Designing a minibinder against the LytTR-type domain of an Emticicia protein

This site asks a binder to satisfy several kinds of chemistry at once. An exposed strand edge offers backbone hydrogen bonds, leucine, isoleucine and tyrosine side chains offer surface to cover, and lysines and an aspartate place opposite charges around them. The target is an HTH LytTR-type domain-containing protein, and the binder has 80 residues. All structures and outcomes here come from computational prediction, and none has been tested experimentally.

Target sequence: MKQPKIIQKIPREKKIILMESDNNYTIIHLSDGKKLLSGYNLKFYEDRTDNQSFMRLNRSEMINKTFVKLINLDEFSLTLNNGRRVHISRRRMKAFQAWI

Starting binder: QSKREKIVAKYEAKMERWMEENPDDEDPGNMIIEIDDSETGEGISKDELEIIKQIFKMYIKKRKAMIKERKKKKKKKKNQ

Structure prediction before any mutation:
Amino acid sequence: MKQPKIIQKIPREKKIILMESDNNYTIIHLSDGKKLLSGYNLKFYEDRTDNQSFMRLNRSEMINKTFVKLINLDEFSLTLNNGRRVHISRRRMKAFQAWI
Amino acid sequence: QSKREKIVAKYEAKMERWMEENPDDEDPGNMIIEIDDSETGEGISKDELEIIKQIFKMYIKKRKAMIKERKKKKKKKKNQ
Repeated sequence: MKQPKIIQKIPREKKIILMESDNNYTIIHLSDGKKLLSGYNLKFYEDRTDNQSFMRLNRSEMINKTFVKLINLDEFSLTLNNGRRVHISRRRMKAFQAWI
Repeated sequence: QSKREKIVAKYEAKMERWMEENPDDEDPGNMIIEIDDSETGEGISKDELEIIKQIFKMYIKKRKAMIKERKKKKKKKKNQ
């Protein structure tokens, strides 16, 4: 199996907060505030990440459970530790509640 | 240099380095670039991120063209 070498080289101190789709590419948000721009699409990462730690919440965003700060179910959203608000799509809400 | 020109120069250099370090890579999806905070430490603005994305797209296209040309040459060699 081919794994992206850059993902393998991320230092232990740097964790992935979320991955977001940008057209055909992926922006990976790191815990130190930096970002990686990747030539792979979000589905590539979704298929190759741990389902216990990561869940896709809408068409464009996959989040890391560890970095969820606040959940607002009335607004179908959550806030991550980096301050970013993420929408939880209605069709994914039941799975999200079971997963969190 | 303007702020835009500094970003272009920085990220073009990063992409050229990736190209030099990965001369035989035949999967453009392996292309990756780290986006640093701005010089002020405020993080990258949306406008600056858009510039970086355009540079990245340009290098993806460049690599795809190189791969296509390599496959064309291999096909001619095989048919001889």

In the starting model, a binder loop lies against target Gly39 and Tyr40, a short strand pairs with the target around Leu37, and a helix covers target Asp22 and Tyr25. Replacements always refer to the binder. Each mutant is made from the baseline, the best design so far, and compared with it.

The first mutant is I33K + E34R + I35T + D37S. Binder Ile33 and Ile35 pair with and rest on target Leu37 and Lys35, respectively; binder Glu34 forms a salt bridge with target Lys14, and binder Asp37 grazes target Gly33. Computed binding goes down sharply. No reliable pose emerges, so the explanation is tentative: the strand gives up hydrophobic side chains and gains positive charge beside target lysines.

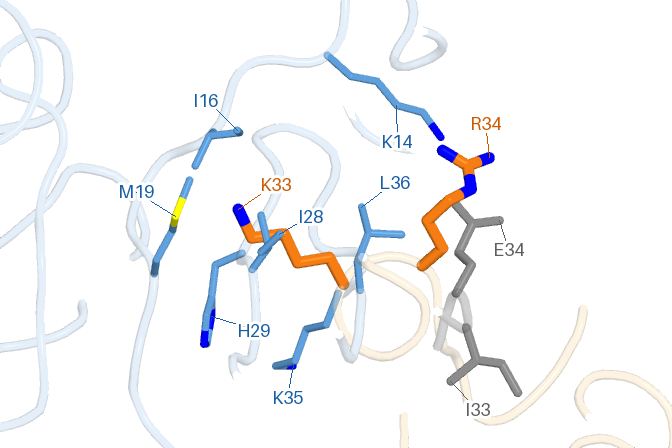
I33K and E34R, laid onto the earlier pose near target Lys14, Lys35 and Leu36, with old side chains gray, new ones orange and target residues blue. Dashes in these pictures mark polar contacts in a single prediction; some don't hold up in repeat predictions, and the text doesn't count them.

In D27A + N30W + I32N + I35D, the outgoing Asp27 and Asn30 hydrogen-bond to target Tyr40, Ile32 covers target Ile6 and Leu36, and Ile35 pairs with target Lys35. The modelled interface deteriorates severely. The binder shifts, with its Trp30 lying against target Lys9, Pro11 and Leu36 and its Asp35 making no lasting contact. Backbone bonds to target Leu37 and Tyr40 break while others form, suggesting a poorer alignment of the chains.

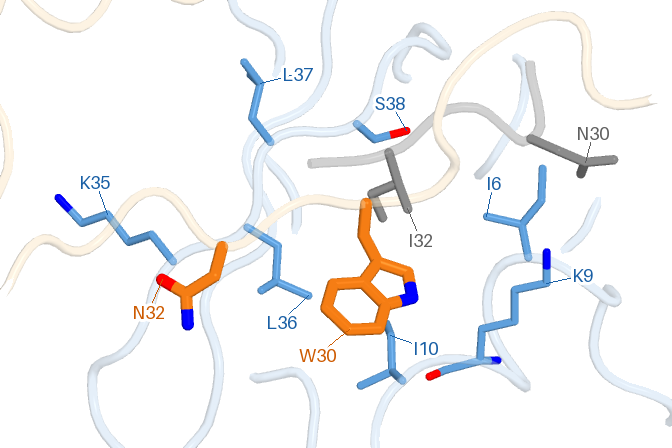
N30W and I32N near target Ile6, Lys9 and Leu36, with the old binder laid onto the new pose.

M31V + E34D + D36N + L49F alters the methionine whose backbone bonds to target Gly39, the acids paired with target Lys14 and Lys34, and a leucine just reaching target Ile27. It scores far below the baseline. Binder Phe49 gains packing and Asp34 takes over the salt bridge to target Lys34, but binder Val31, Gly29 and Asn30 lose their hydrogen bonds to target Gly39 or Tyr40. The loosened loop may outweigh the gains.

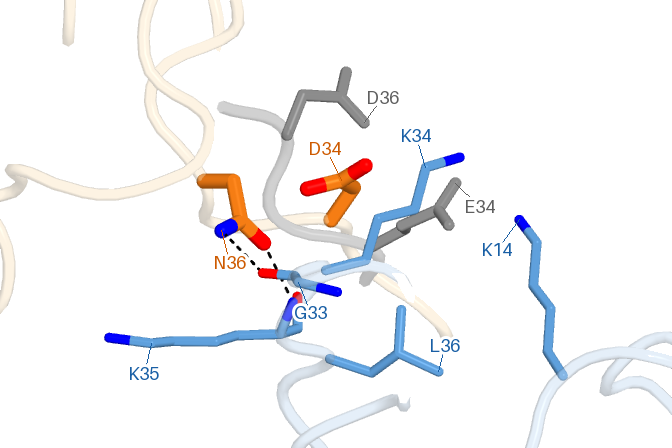
E34D and D36N beside target Lys14, Lys34 and Lys35.

Next comes N30I + I33F + F56Y + I60H. Binder Asn30 contacts target Tyr40 and Ile33 contacts target Leu37; on the helix, Phe56 spans target Tyr25, Leu37, Ser38 and Gly39, while Ile60 rests on that same tyrosine. The combination is predicted to impair binding greatly. Binder Tyr56 hydrogen-bonds to target Gly39 but leaves Leu37 and Ser38, His60 disengages, and Ile30 cannot hydrogen-bond through its side chain. Both helix and loop plausibly suffer.

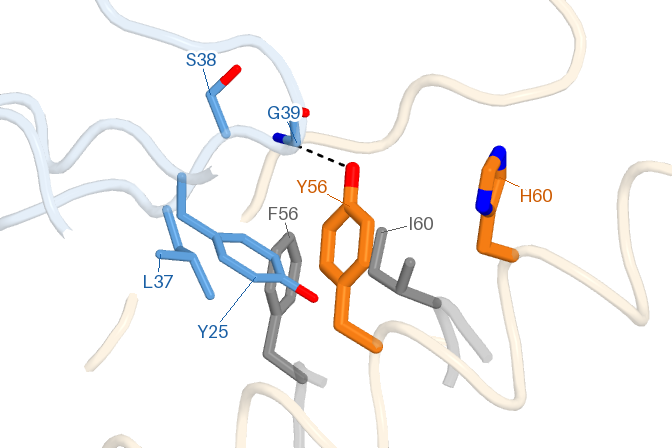
F56Y and I60H with target Tyr25, Leu37, Ser38 and Gly39.

N30E alone puts an acid in place of the asparagine that lies on target Tyr40 and hydrogen-bonds to it. The replacement is predicted to be tolerated. Binder Glu30 keeps the packing without the hydrogen bond, so that bond appears dispensable here. The baseline stays as it is.

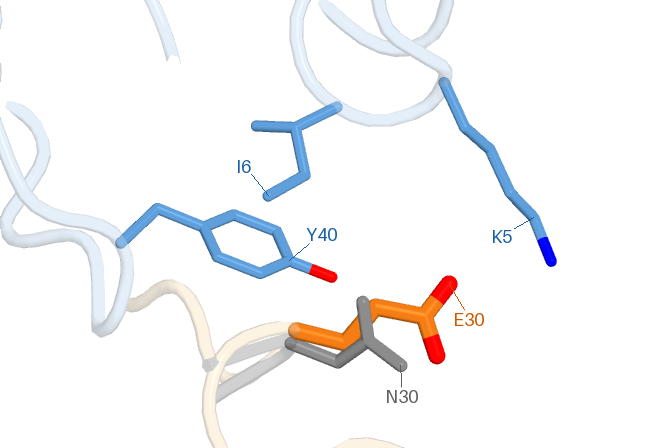
N30E near target Lys5, Ile6 and Tyr40.

G29M + I33L + I35E + D37H changes the residues whose backbones pair with target Tyr40, Leu37 and Lys35, plus the aspartate near target Gly33. Computed binding falls steeply. The strand pairing survives, but binder Met29 trades its backbone bond for packing, Leu33 no longer rests on target Leu37, and Asp27 loses its packing on target Tyr40. These modest losses do not clearly explain so large a drop.

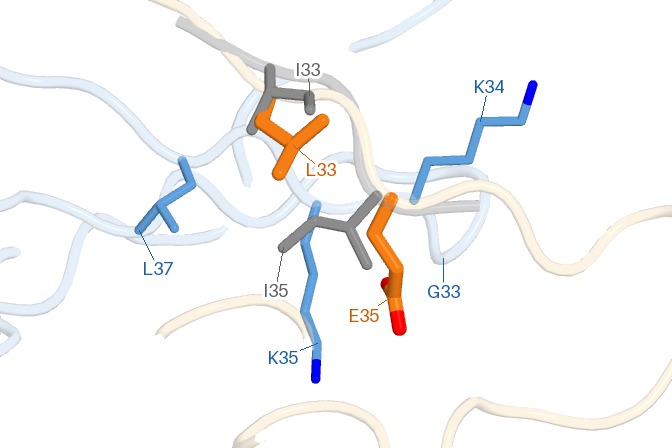
I33L and I35E alongside target Lys34, Lys35 and Leu37.

D27T + G29L + E34R + D36N replaces residues that hydrogen-bond to target Tyr40, together with the acids that meet target Lys14 and Lys34. This mutant is predicted to be very damaging. Binder Thr27, Leu29 and Asn30 are left without hydrogen bonds to the tyrosine, the salt bridges vanish, and binder Arg34 sits close to target Lys34. Charge repulsion and a weaker loop are both likely contributors.

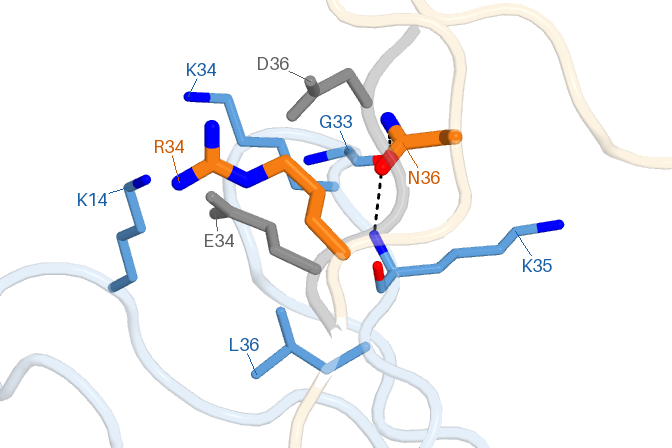
E34R and D36N near target Lys14, Lys34 and Leu36.

I32V trims a methyl group from the side chain covering target Ile6 and Leu36. Computed binding is essentially unchanged, and the baseline is kept. Binder Val32 reaches only target Ile6, which suggests that a smaller branched hydrophobe is enough.

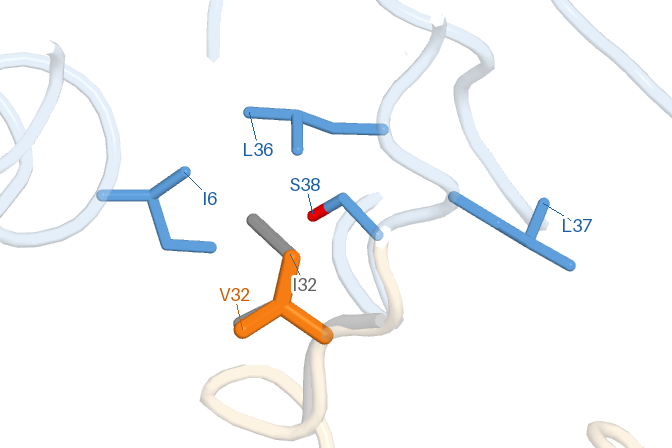
I32V with target Ile6, Leu36, Leu37 and Ser38.

D27M + I32T + L49R + F56I affects the binder's contacts with target Tyr40, with Ile6 and Leu36, with Ile27, and with the patch from Tyr25 to Gly39, in that order. It scores well below the baseline, by a wide margin. The model cannot place it with confidence. Disturbing loop, strand and helix together may leave too little anchorage, but no single replacement can be blamed.

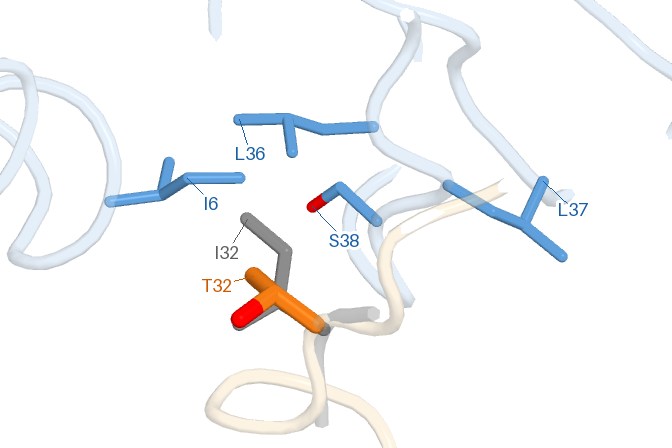
I32T near target Ile6, Leu36 and Ser38.

K53R exchanges the helix lysine that packs against target Asp22 and forms a salt bridge with it. This is predicted to improve binding, and it becomes the baseline. Binder Arg53 keeps the salt bridge and also lies against target Asn23 and Tyr25, probably because its flat guanidinium group offers more surface than an amine. Elsewhere, binder Glu34 switches from target Lys14 to Lys34, Leu49 settles on target Ile27, and Ile35 takes over from Ile33 in covering target Leu37.

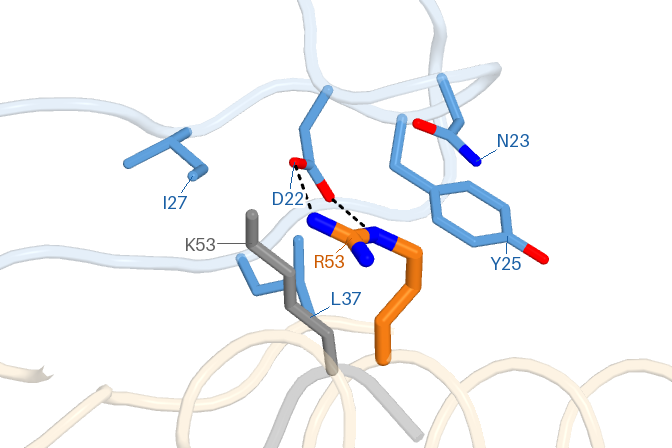
K53R with target Asp22, Asn23 and Tyr25.

On this baseline, N30E + I33V + I60Q + K73E changes the binder's partners for target Tyr40, Leu37 and Tyr25, along with a lysine that has no stable target contact. The mutant scores level with the baseline and is not carried forward. Binder Glu30 hydrogen-bonds to target Tyr40 and the Lys5 backbone, Val33 packs against target Leu37, and Gln60 still rests on target Tyr25. Glu73 remains uninvolved. The added contacts either matter little or are offset.

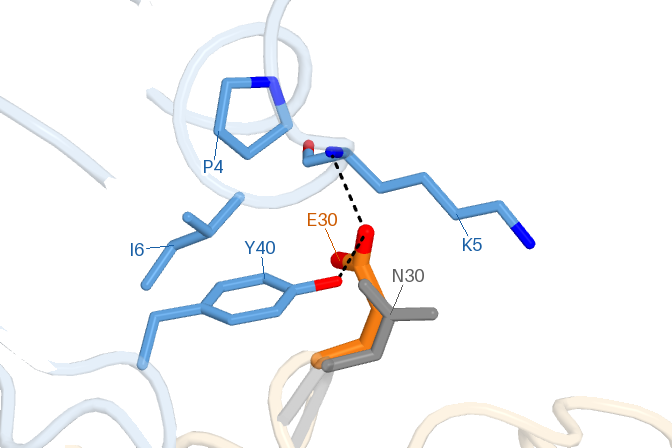
N30E among target Pro4, Lys5, Ile6 and Tyr40.

In G29H + I32V + I33V + F56M, the outgoing Gly29 and Ile33 make backbone bonds to target Tyr40 and Leu37, Ile32 covers target Ile6, Leu36 and Ser38, and Phe56 spans the patch beside target Tyr25. The modelled interface holds about steady, so the baseline stands. The binder's valines and Met56 reproduce the old contacts, suggesting that other hydrophobes can serve. Binder His29 packs against target Tyr40, perhaps compensating for the hydrogen bonds that it and Asn30 lose.

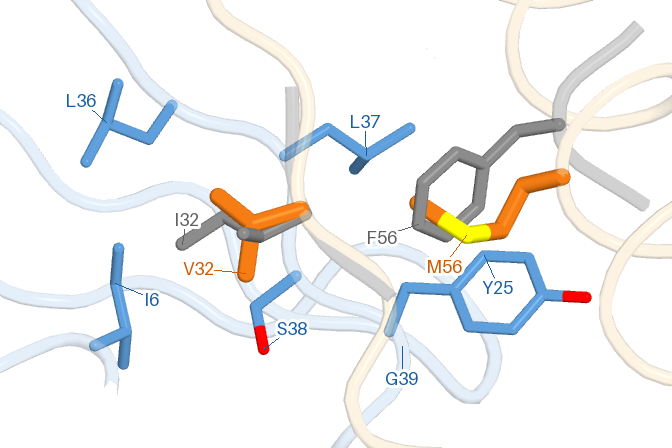
F56M and I32V with target Ile6, Tyr25, Leu36 and Leu37.

E26D + N30E + I33V + I35L involves a glutamate with no persistent contact, the asparagine on target Tyr40, the isoleucine paired with target Leu37, and the isoleucine lying on target Lys35 and Leu37. The modelled interface improves, and all four replacements enter the baseline. Binder Glu30 links target Pro4, Lys5 and Tyr40, Val33 rests on target Leu37, and Leu35 extends to target Ile27, while Asp26 stays free. Binder Gly29 and Arg53 gain hydrogen bonds to target Gly39 and Asn23, respectively. Since N30E and I33V appeared in a neutral combination earlier, the extra reach of Leu35 is an appealing explanation, though no mutant isolates it.

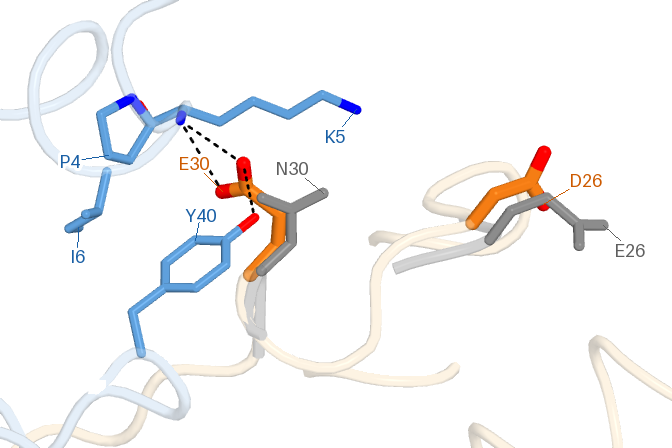
N30E and E26D, with target Pro4, Lys5, Ile6 and Tyr40.

E30L puts a hydrophobe in place of the glutamate that touches target Pro4 and hydrogen-bonds to target Lys5 and Tyr40. Computed binding goes down. Binder Leu30 lies on target Lys5 and Ile6, away from the tyrosine, and Gly29 loses its backbone bonds to target Gly39 and Tyr40. A polar side chain that stays on the tyrosine probably helps keep the loop in place.

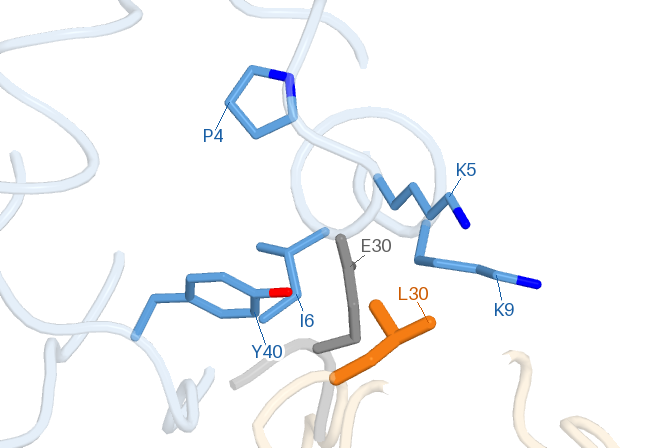
E30L near target Lys5, Ile6, Lys9 and Tyr40.

G29L + E30Y + L35P + K57L changes the loop residues holding target Gly39, Tyr40 and Lys5, the leucine paired with target Lys35, and a lysine skimming target Tyr25. It is predicted to impair binding severely. The pose moves: binder Tyr30 turns toward target Ile6 and Lys9, and the Met31 backbone switches from target Gly39 to Leu37. Binder Leu57 gains packing on target Tyr25, but Pro35 loses the pairing with target Lys35. Proline has no backbone NH to donate, which may contribute to the slippage.

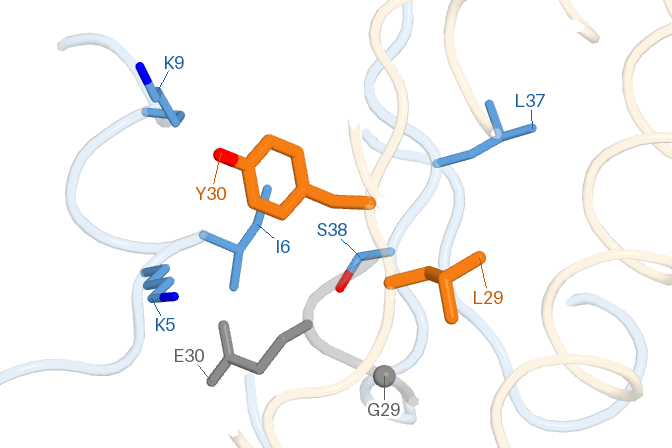
E30Y and G29L near target Lys5, Ile6 and Lys9, with the old binder laid onto the new pose.

D27E lengthens the acid that packs and hydrogen-bonds against target Tyr40. The mutant scores about the same as the baseline, which is retained. Binder Glu27 hardly reaches the tyrosine, so this contact seems expendable while the rest of the loop holds.

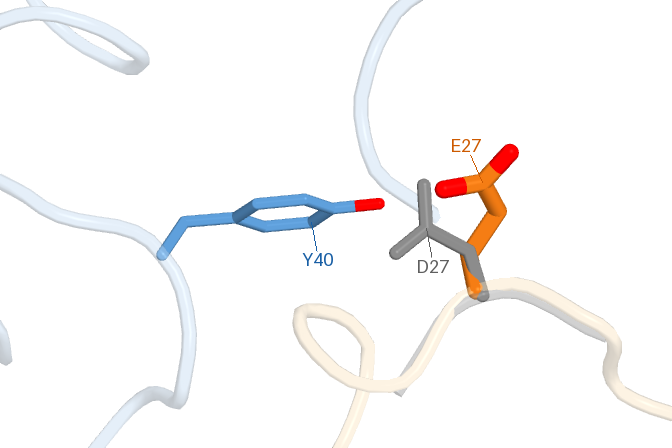
D27E beside target Tyr40.

G29T adds a side chain to the glycine whose backbone bonds to target Gly39 and Tyr40. The replacement is predicted to be damaging. Binder Thr29 packs against the tyrosine but loses those bonds, and Ile32 leaves target Ser38. A beta-branched residue may restrict the loop's shape; histidine was tolerated in an earlier combination, so glycine is not strictly required.

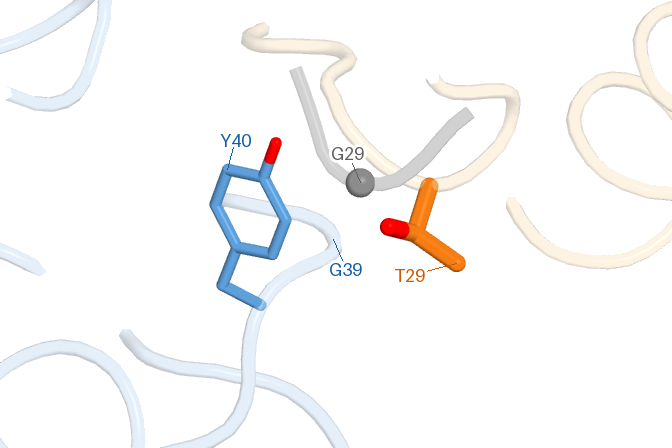
G29T with target Gly39 and Tyr40.

The best design carries E26D + N30E + I33V + I35L + K53R. It scores above the starting binder, and its interface is modelled with confidence.

Final binder: QSKREKIVAKYEAKMERWMEENPDDDDPGEMIVELDDSETGEGISKDELEIIRQIFKMYIKKRKAMIKERKKKKKKKKNQ

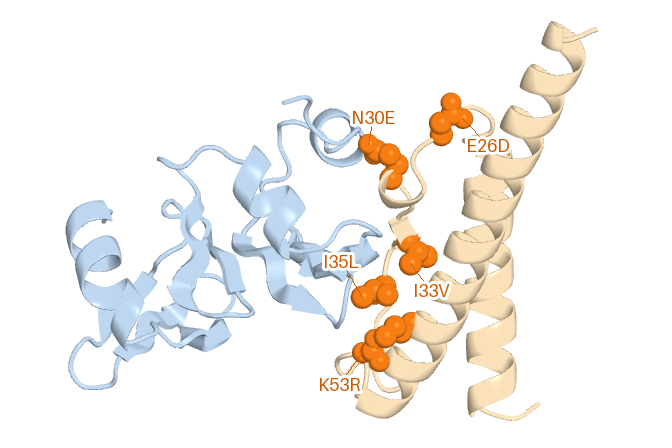
The whole final complex, with the target pale blue, the binder pale orange and side chains that differ from the start as orange spheres.

The predictions favor a binder whose backbone follows the target from Lys35 to Tyr40, pairing through binder positions 29, 31, 33 and 35. In the loop they favor glycine at 29 and glutamate or asparagine at 30, against target Tyr40, while either acid serves at 27. Along the strand they favor isoleucine or valine at 32 and 33, over target Ile6, Leu36 and Leu37, an acid at 34 facing target Lys34, and probably leucine at 35, reaching target Ile27. On the helix, arginine at 53 against target Asp22, Asn23 and Tyr25 is the only replacement predicted to be advantageous by itself. Position 56 suits phenylalanine or, apparently, methionine, with Leu49 and Ile60 completing the packing on target Ile27 and Tyr25.

The predictions argue most directly against threonine at binder position 29 and leucine at 30. They also disfavor positive charge at 34, proline or polar residues at 35, and changes that shift the backbone pairing, although that evidence comes from mutants with several replacements at once.